Recognition of a bacterial DUF2267 domain by a designed minibinder

A tryptophan in a loop was the most distinctive residue of the site on this target, a bacterial DUF2267 domain-containing protein. Beside it ran a largely nonpolar helical surface, punctuated by arginines. All structures and binding outcomes described here came from a predictive model, and none was measured.

Target sequence: MPFPSEYQRATDHFCAFLTEVRDRCGYGSSHQAYTTVQGVFQVFRCRLSLADAIRFAGALPVGMRALFIADWDPDEERLPFIDHAQMNCEVSQLRSEHNFSTRTAIEEVATCLWLHVDREKLEAVLAKLPTAAADFWSPV

Starting binder, 68 residues: SRERWEEEIEELLKDYDSETRAVVLAMAQQADKFDDETLELFKEAFSEDEEGREAFDEFLRIYRRRRR

The two are predicted to dock like this:
């Protein structure tokens, strides 16, 4: 824990993001928010080339960026983008052992993400990705 | 574990600002999963200025020396 105060502030920003996800999704804990965000990132990143996923991660604040690249298998199966309801089902299945369901996890996480990122930076990256990638993060 | 390259990376990080340190630390935790071409993509995508690029270059130099 002997990190400078600026690294600790980046951790505080990430915790604020998770608290907002928790509250919007009605979760009982920030841990449930954490695992939900991780699942959303995992469902998203397998639908991009490795290079495009890395470019997307570069637009994220440090805490989210670290979570995005955590437990990444670069050889994982690539999947096409499908409708949000089906992808939300995938997010729920990744966390099935926690016995909770969220039918709008992608949308709620997307809403929170846009409140906590550099919007111009994220918009610029999404403009260089397939349209489906931008649609994924469209809060609806 | 007292892995020497991790200690060397931490020593490197003392010379850089907090955001640069956080980026390099995130990469250090995942570097083993990626080949050299992919690590260059991480450098390009994660470096926002010359200081960040320099820190990433030093990280990669230390990391690659250890892999040999």
């Amino acid at each position: 824990m002997p990190f400078p105060s600026e690294y600790q502030r980046a951790t505080d920003h990430f915790c604020a993001f998770l608290t907002e996800v928790r509250d919007r999704c009605g979760y009982g804990s920030s841990h449930q928010a954490y695992t939900t965000v991780q699942g959303v990132f995992q469902v998203f990143r397998c639908r991009l080339s490795l290079a495009d996923a890395i470019r997307f991660a570069g637009a994220l604040p440090v805490g989210m960026r670290a979570l995005f690249i955590a437990d990444w298998d670069p050889d994982e199966e690539r999947l096409p983008f499908i409708d949000h309801a089906q992808m939300n089902c995938e997010v729920s299945q990744l966390r099935s052992e926690h016995n909770f369901s969220t039918r709008t996890a992608i949308e709620e996480v997307a809403t929170c993400l846009w409140l906590h990122v550099d919007r111009e930076k994220l918009e610029a990256v999404l403009a260089k990705l397939p349209t489906a990638a931008a649609d994924f993060w469209s809060p609806v | 574990s007292r892995e020497r390259w991790e200690e060397e990376i931490e020593e490197l990080l003392k010379d850089y600002d907090s955001e640069t340190r956080a980026v390099v630390l995130a990469m250090a935790q995942q570097a083993d999963k990626f080949d050299d071409e992919t690590l260059e993509l991480f450098k390009e995508a994660f470096s926002e200025d010359e200081e960040g690029r320099e820190a990433f270059d030093e990280f990669l130099r230390i990391y690659r020396r250890r892999r040999r």

The binder initially engaged the target mainly through its second and third helices. Its F34 and F42 flanked the target's W72, while its E48 formed salt bridges with the target's R65 and K121. Each candidate was made from, and compared with, the best design so far, called the reference. All edited positions belong to the binder.

1. The first candidate changed F to L at position 34, a loop residue that rested against the target's L50, W72 and P74. The result was a large predicted loss, and the model could not place the binder reliably. Leucine is smaller and lacks a flat ring, so in this setting it probably covered the patch less well.

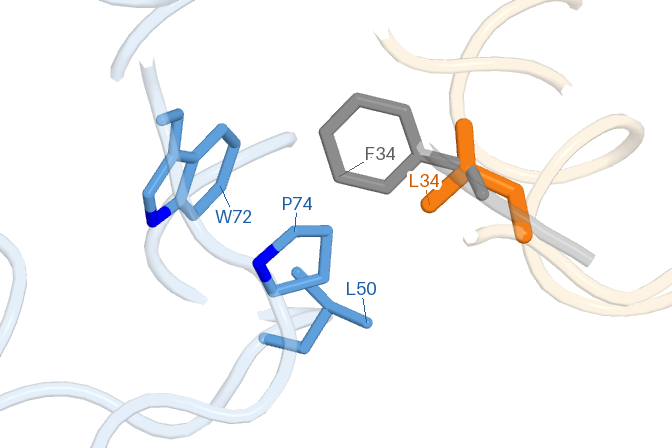
F to L at position 34 beside the target's L50, W72 and P74, with the old side chain gray, the new one orange and target residues blue. Dashes in these pictures mark polar contacts in a single prediction; the description keeps to bonds found in a majority of the models.

2. The edit was A to I at position 45, in the third helix, where alanine touched the target's I54. The modelled interaction was essentially unchanged, and the reference stayed. Isoleucine kept that contact and also reached the target's R55. The position apparently had room for more bulk but gained little from it.

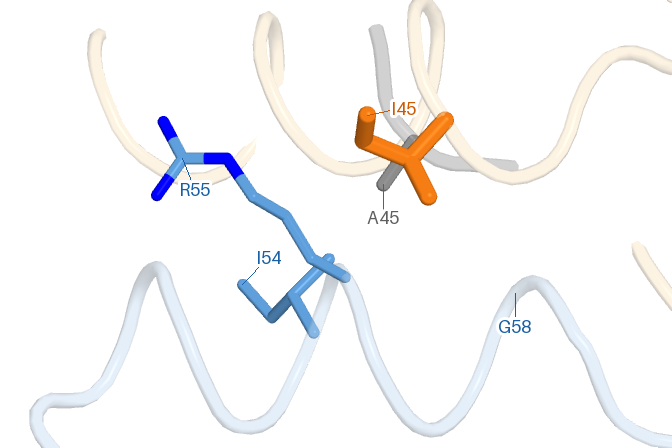
A to I at position 45, with the target's I54, R55 and G58.

3. This candidate altered the second helix: S to R at position 18, E to D at 19, Q to N at 30 and K to V at 33. The first three old residues met the target's E6, V62 and I69, respectively, and the lysine grazed its D71, W72 and P74. Binding became far less likely, by the model, and no dependable arrangement emerged. The shorter side chains may have fallen short of their partners, but no edit could be blamed individually.

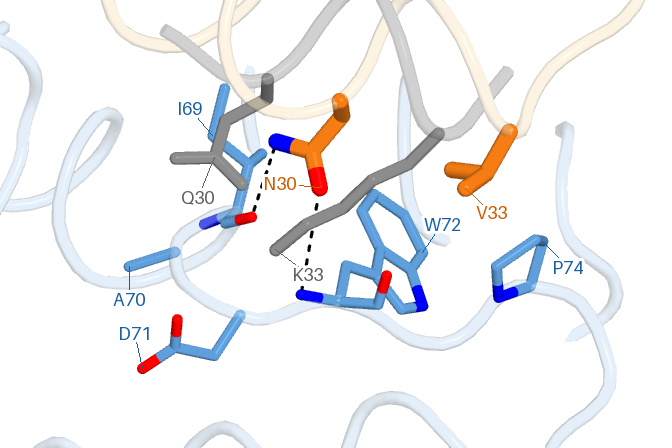
Q to N at position 30 and K to V at 33, with the target's I69, A70, D71, W72 and P74.

4. The edit A to G at position 45 removed the methyl group that lay against the target's I54. The modelled interaction got weaker. Glycine made a backbone hydrogen bond to the target's R65, but the I54 contact vanished and the binder's F46 left the target's A57 and G58. Since alanine and isoleucine had fared alike, some nonpolar side chain seemed useful here; glycine may also have loosened the helix.

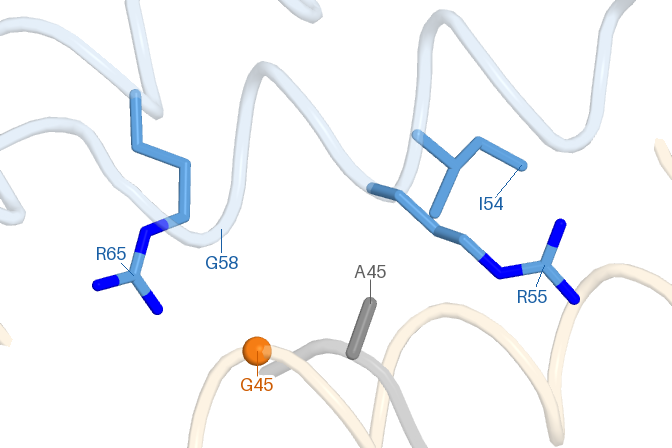
A to G at position 45, with the target's I54, R55, G58 and R65.

5. The edits were R to Q at position 21, V to R at 23, Q to H at 30 and E to Q at 48. The arginine had no lasting partner, the valine brushed the target's V62 and R65, the glutamine lay on its I69, and the glutamate paired with its R65 and K121. A large predicted loss followed, with no trustworthy model of the complex. Adding a positive charge and removing a negative one near the target's R65 was a plausible, though untested, cause.

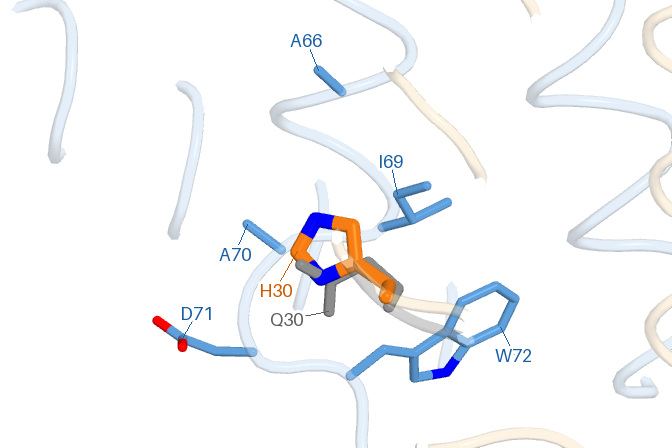
Q to H at position 30, with the target's A66, I69, A70, D71 and W72.

6. This candidate combined A to S at position 22, Q to N at 30, K to F at 33 and A to L at 45. The old residues had, in order, touched the target's V62, touched its I69, skimmed its W72 loop and touched its I54. The modelled interaction got much weaker, and the binder's placement was uncertain. A hydroxyl facing the target's nonpolar V62 may have been costly, although the combination obscured the cause.

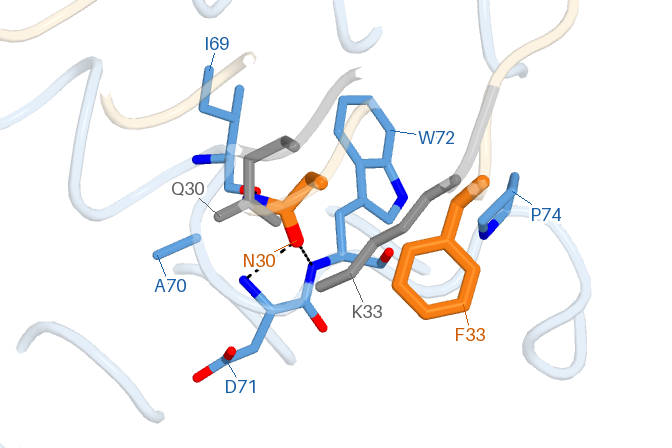
Q to N at position 30 and K to F at 33, with the target's I69, A70, D71, W72 and P74.

7. The edits were R to Y at position 21, K to G at 33, F to Q at 34 and L to F at 41. The arginine and lysine made little contact, whereas the phenylalanine covered the target's L50, W72 and P74 and the leucine met its A51. By the model, this candidate was far less likely to bind, and it found no convincing position. Polar glutamine probably suited the nonpolar patch poorly, though the other edits may have contributed.

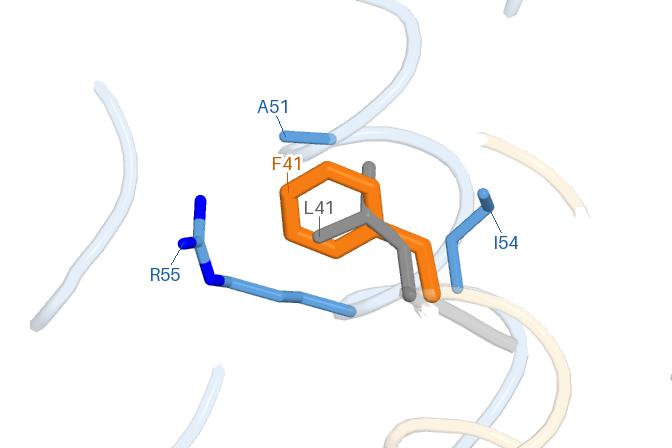
L to F at position 41, with the target's A51, I54 and R55.

8. This candidate carried R to F at position 21, K to V at 33, F to I at 42 and A to I at 45. Positions 21 and 33 had been marginal, while the phenylalanine bridged the target's I54, I69 and W72 and the alanine adjoined its I54. The predicted loss was large. The new F21 reached the target's F3 and Y7, V33 its P74, and I45 its I54 and R55, but I42 held only I54. Because the edit at 45 had been neutral alone, the lost reach at 42 was a reasonable suspect.

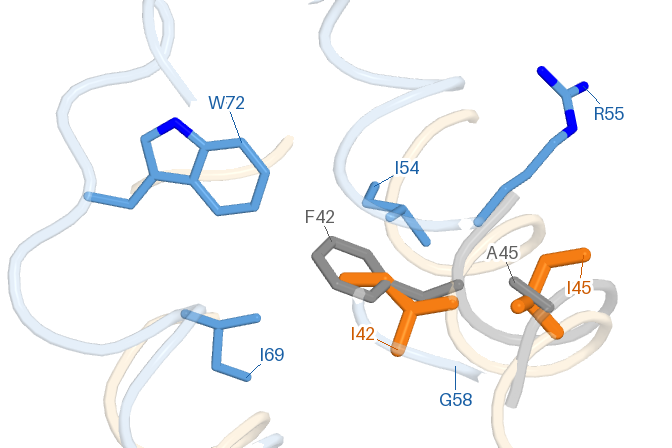
A to I at position 45 and F to I at 42, with the target's I54, R55, G58, I69 and W72.

9. The single edit F to M at position 42 replaced the ring lying among the target's I54, I69 and W72. It brought a predicted loss. Like isoleucine before it, methionine retained only the I54 contact. Nonpolar character alone seemed insufficient: spanning this site probably required the breadth of an aromatic ring.

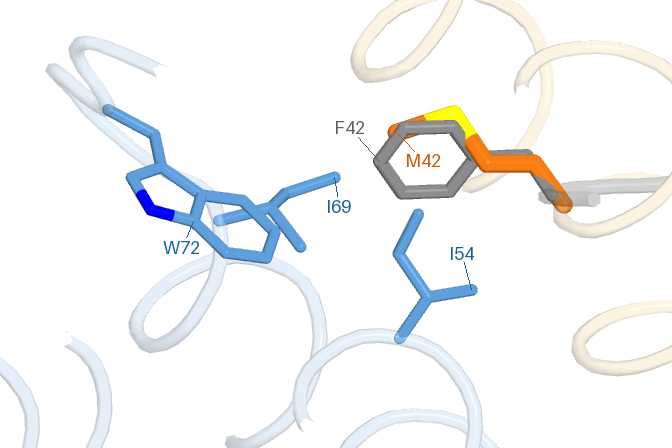
F to M at position 42, with the target's I54, I69 and W72.

10. The edit was L to R at position 41, where the third helix met the target's A51. The model found neither gain nor loss, and the reference was retained. Arginine lay along the target's A51 and I54 but brought its charge near the target's R55. Extra packing and repulsion may have cancelled.

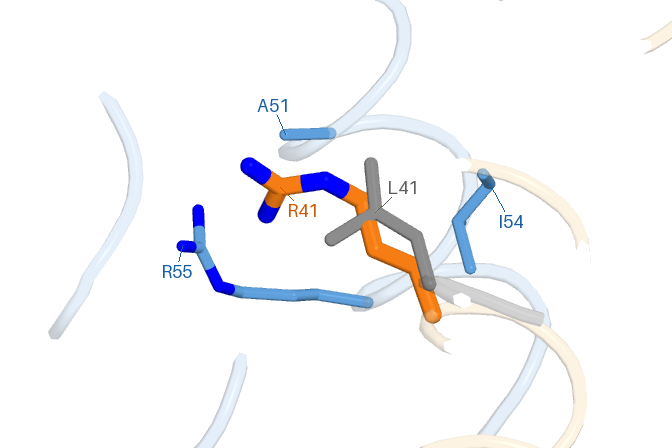
L to R at position 41, with the target's A51, I54 and R55.

11. The edits were E to K at position 19, K to R at 33, F to L at 34 and F to K at 42. The glutamate had touched the target's V62, the lysine had skirted its W72 loop, and both phenylalanines had pressed on W72 itself. The modelled interaction weakened sharply, leaving no credible docked structure. Lysine at 42 would put a charge into a nonpolar site, but the edit at 34 had already produced such a loss alone.

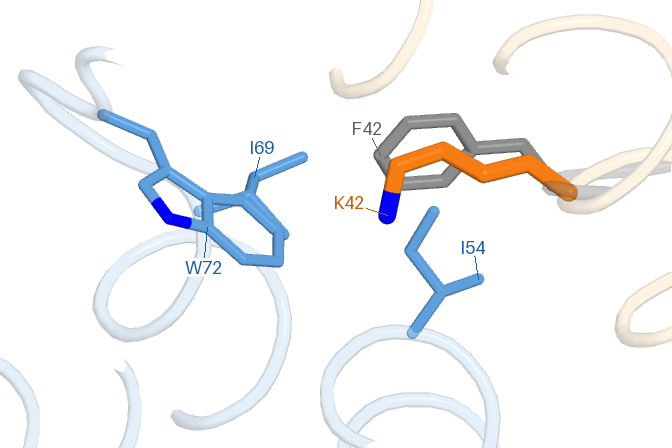
F to K at position 42, with the variant laid onto the earlier design's pose beside the target's I54, I69 and W72.

12. The edit was M to V at position 27, a second-helix residue in only glancing contact with the target's I69. It produced a large predicted gain, and the candidate became the reference. Valine touched I69 just as lightly. Elsewhere the binder's F46 gained a backbone hydrogen bond to the target's R65, and its Q30 stopped resting on I69. These contacts did not explain the size of the gain; the compact side chain may have let the binder's helices settle better.

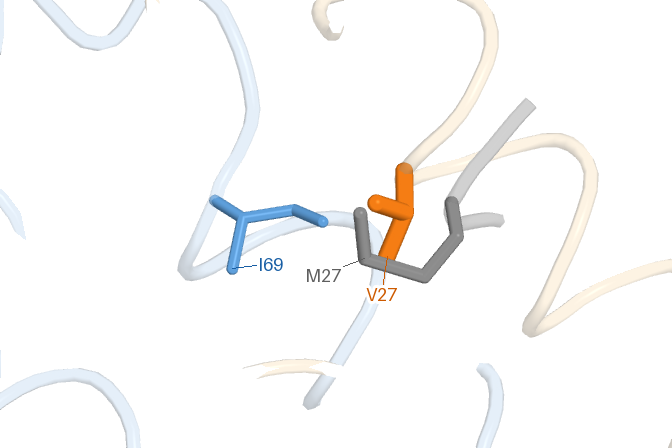
M to V at position 27, with the target's I69.

13. This candidate combined K to Y at position 14, R to Q at 21, F to H at 46 and E to H at 48. The first two old residues had no stable partners; the phenylalanine lay over the target's I54, A57, G58, R65 and I69, and the glutamate paired with its R65 and K121. Binding was less likely, by the model. The new Y14 and Q21 only brushed the target, and H46 hydrogen-bonded to the target's R65 and the backbone of its I54 and G58. H48 made no lasting contact, so the missing salt bridges were one likely cause.

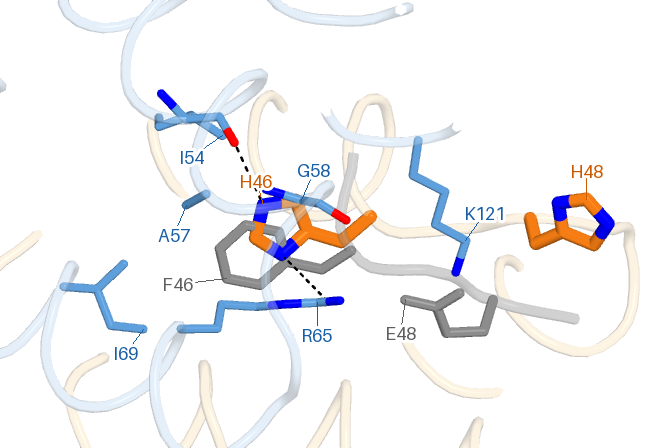
F to H at position 46 and E to H at 48, with the target's I54, A57, G58, R65, I69 and K121.

14. The edits were S to P at position 18, Q to M at 30, F to L at 34 and D to E at 49. The serine had grazed the target's E6 and Y7, and the glutamine had hydrogen-bonded to the backbone of its I69, D71 and W72. The phenylalanine covered the target's L50, W72 and P74, while the aspartate had no regular partner. The modelled interaction got stronger, making this the reference. The binder shifted: P18 settled on the target's E6 and Y7, M30 on its W72 and P74, and L34 on P74 alone, while E49 formed a salt bridge with its R65. Methionine may have supplied the tryptophan coverage that leucine lacked, which would reconcile this result with the first candidate's, but no edit was isolated.

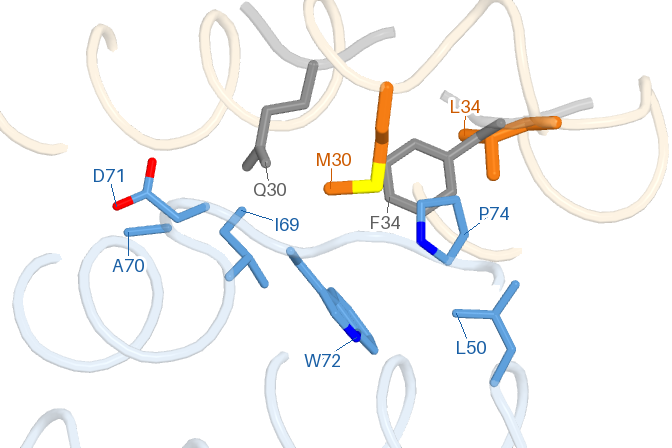
Q to M at position 30 and F to L at 34, with the target's L50, I69, A70, D71, W72 and P74.

15. This candidate changed D to S at position 17, F to N at 46 and R to S at 66. The aspartate had lightly touched the target's E6, the phenylalanine had covered its A57, G58, R65 and I69, and the arginine had no steady contact. A predicted gain made it the new reference. S17 met the target's Y7, N46 hydrogen-bonded to its R65, and S66 remained unengaged; the binder's F42 also regained contact with the target's I69. Removing an acid near E6 may have helped. Position 46 evidently could do without a ring, although histidine had also bonded to R65 in a weaker candidate, so that bond alone was no explanation.

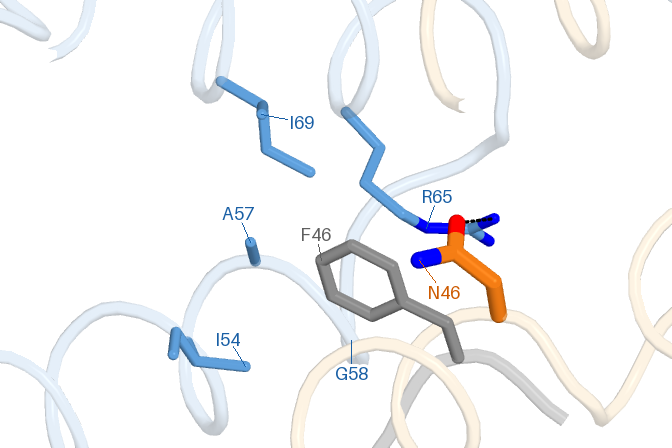
F to N at position 46, with the target's I54, A57, G58, R65 and I69.

16. The edit was I to V at position 9, in the first helix, which had no persistent target contact at that residue. Predicted binding held level, and the reference stood. Valine likewise stayed clear of the target, so trimming a methyl group probably mattered little.

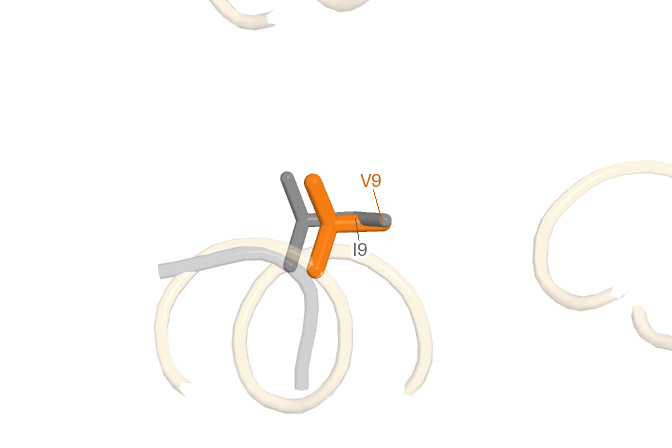
I to V at position 9, with no target residue close enough to be drawn.

The best design was candidate 15, which carried forward the edits of candidates 12 and 14 along with its own. It showed a large predicted gain over the start, and the model was confident of its interface.

Final sequence: SRERWEEEIEELLKDYSPETRAVVLAVAQMADKLDDETLELFKEANSEEEEGREAFDEFLRIYRRSRR

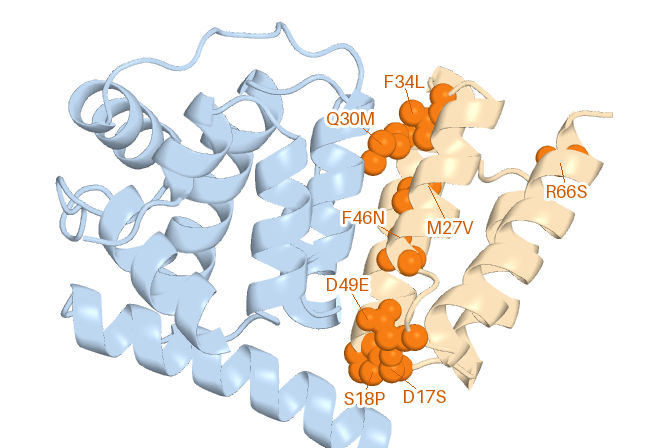
The whole final complex, with the target pale blue, the binder pale orange and side chains that differ from the start as orange spheres.

The predictions favored nonpolar coverage of the target's W72 and its neighbors. At the center, the binder's F42 spanned the target's I54, I69 and W72, and no candidate lacking that ring matched its reference. The binder's M30 and L34 covered the W72 and P74 loop, with leucine at 34 tolerated only in the company of other edits. Valine at 27 gave the clearest single gain, despite scant contact. Binder positions 41 and 45 accepted some variation in size.

Around this core, the predictions favored complementary polar groups. The binder's N46 and E49 engaged the target's R65, its E48 paired with the target's K121, and its K33 with the target's D73. Its E19 lay against the target's A10, V62 and G63 and hydrogen-bonded to T11. By the model, the changes to avoid were a non-aromatic residue at 42, glycine at 45, shrinking position 34 without other cover for W72 and, less certainly, removing the acid at 48.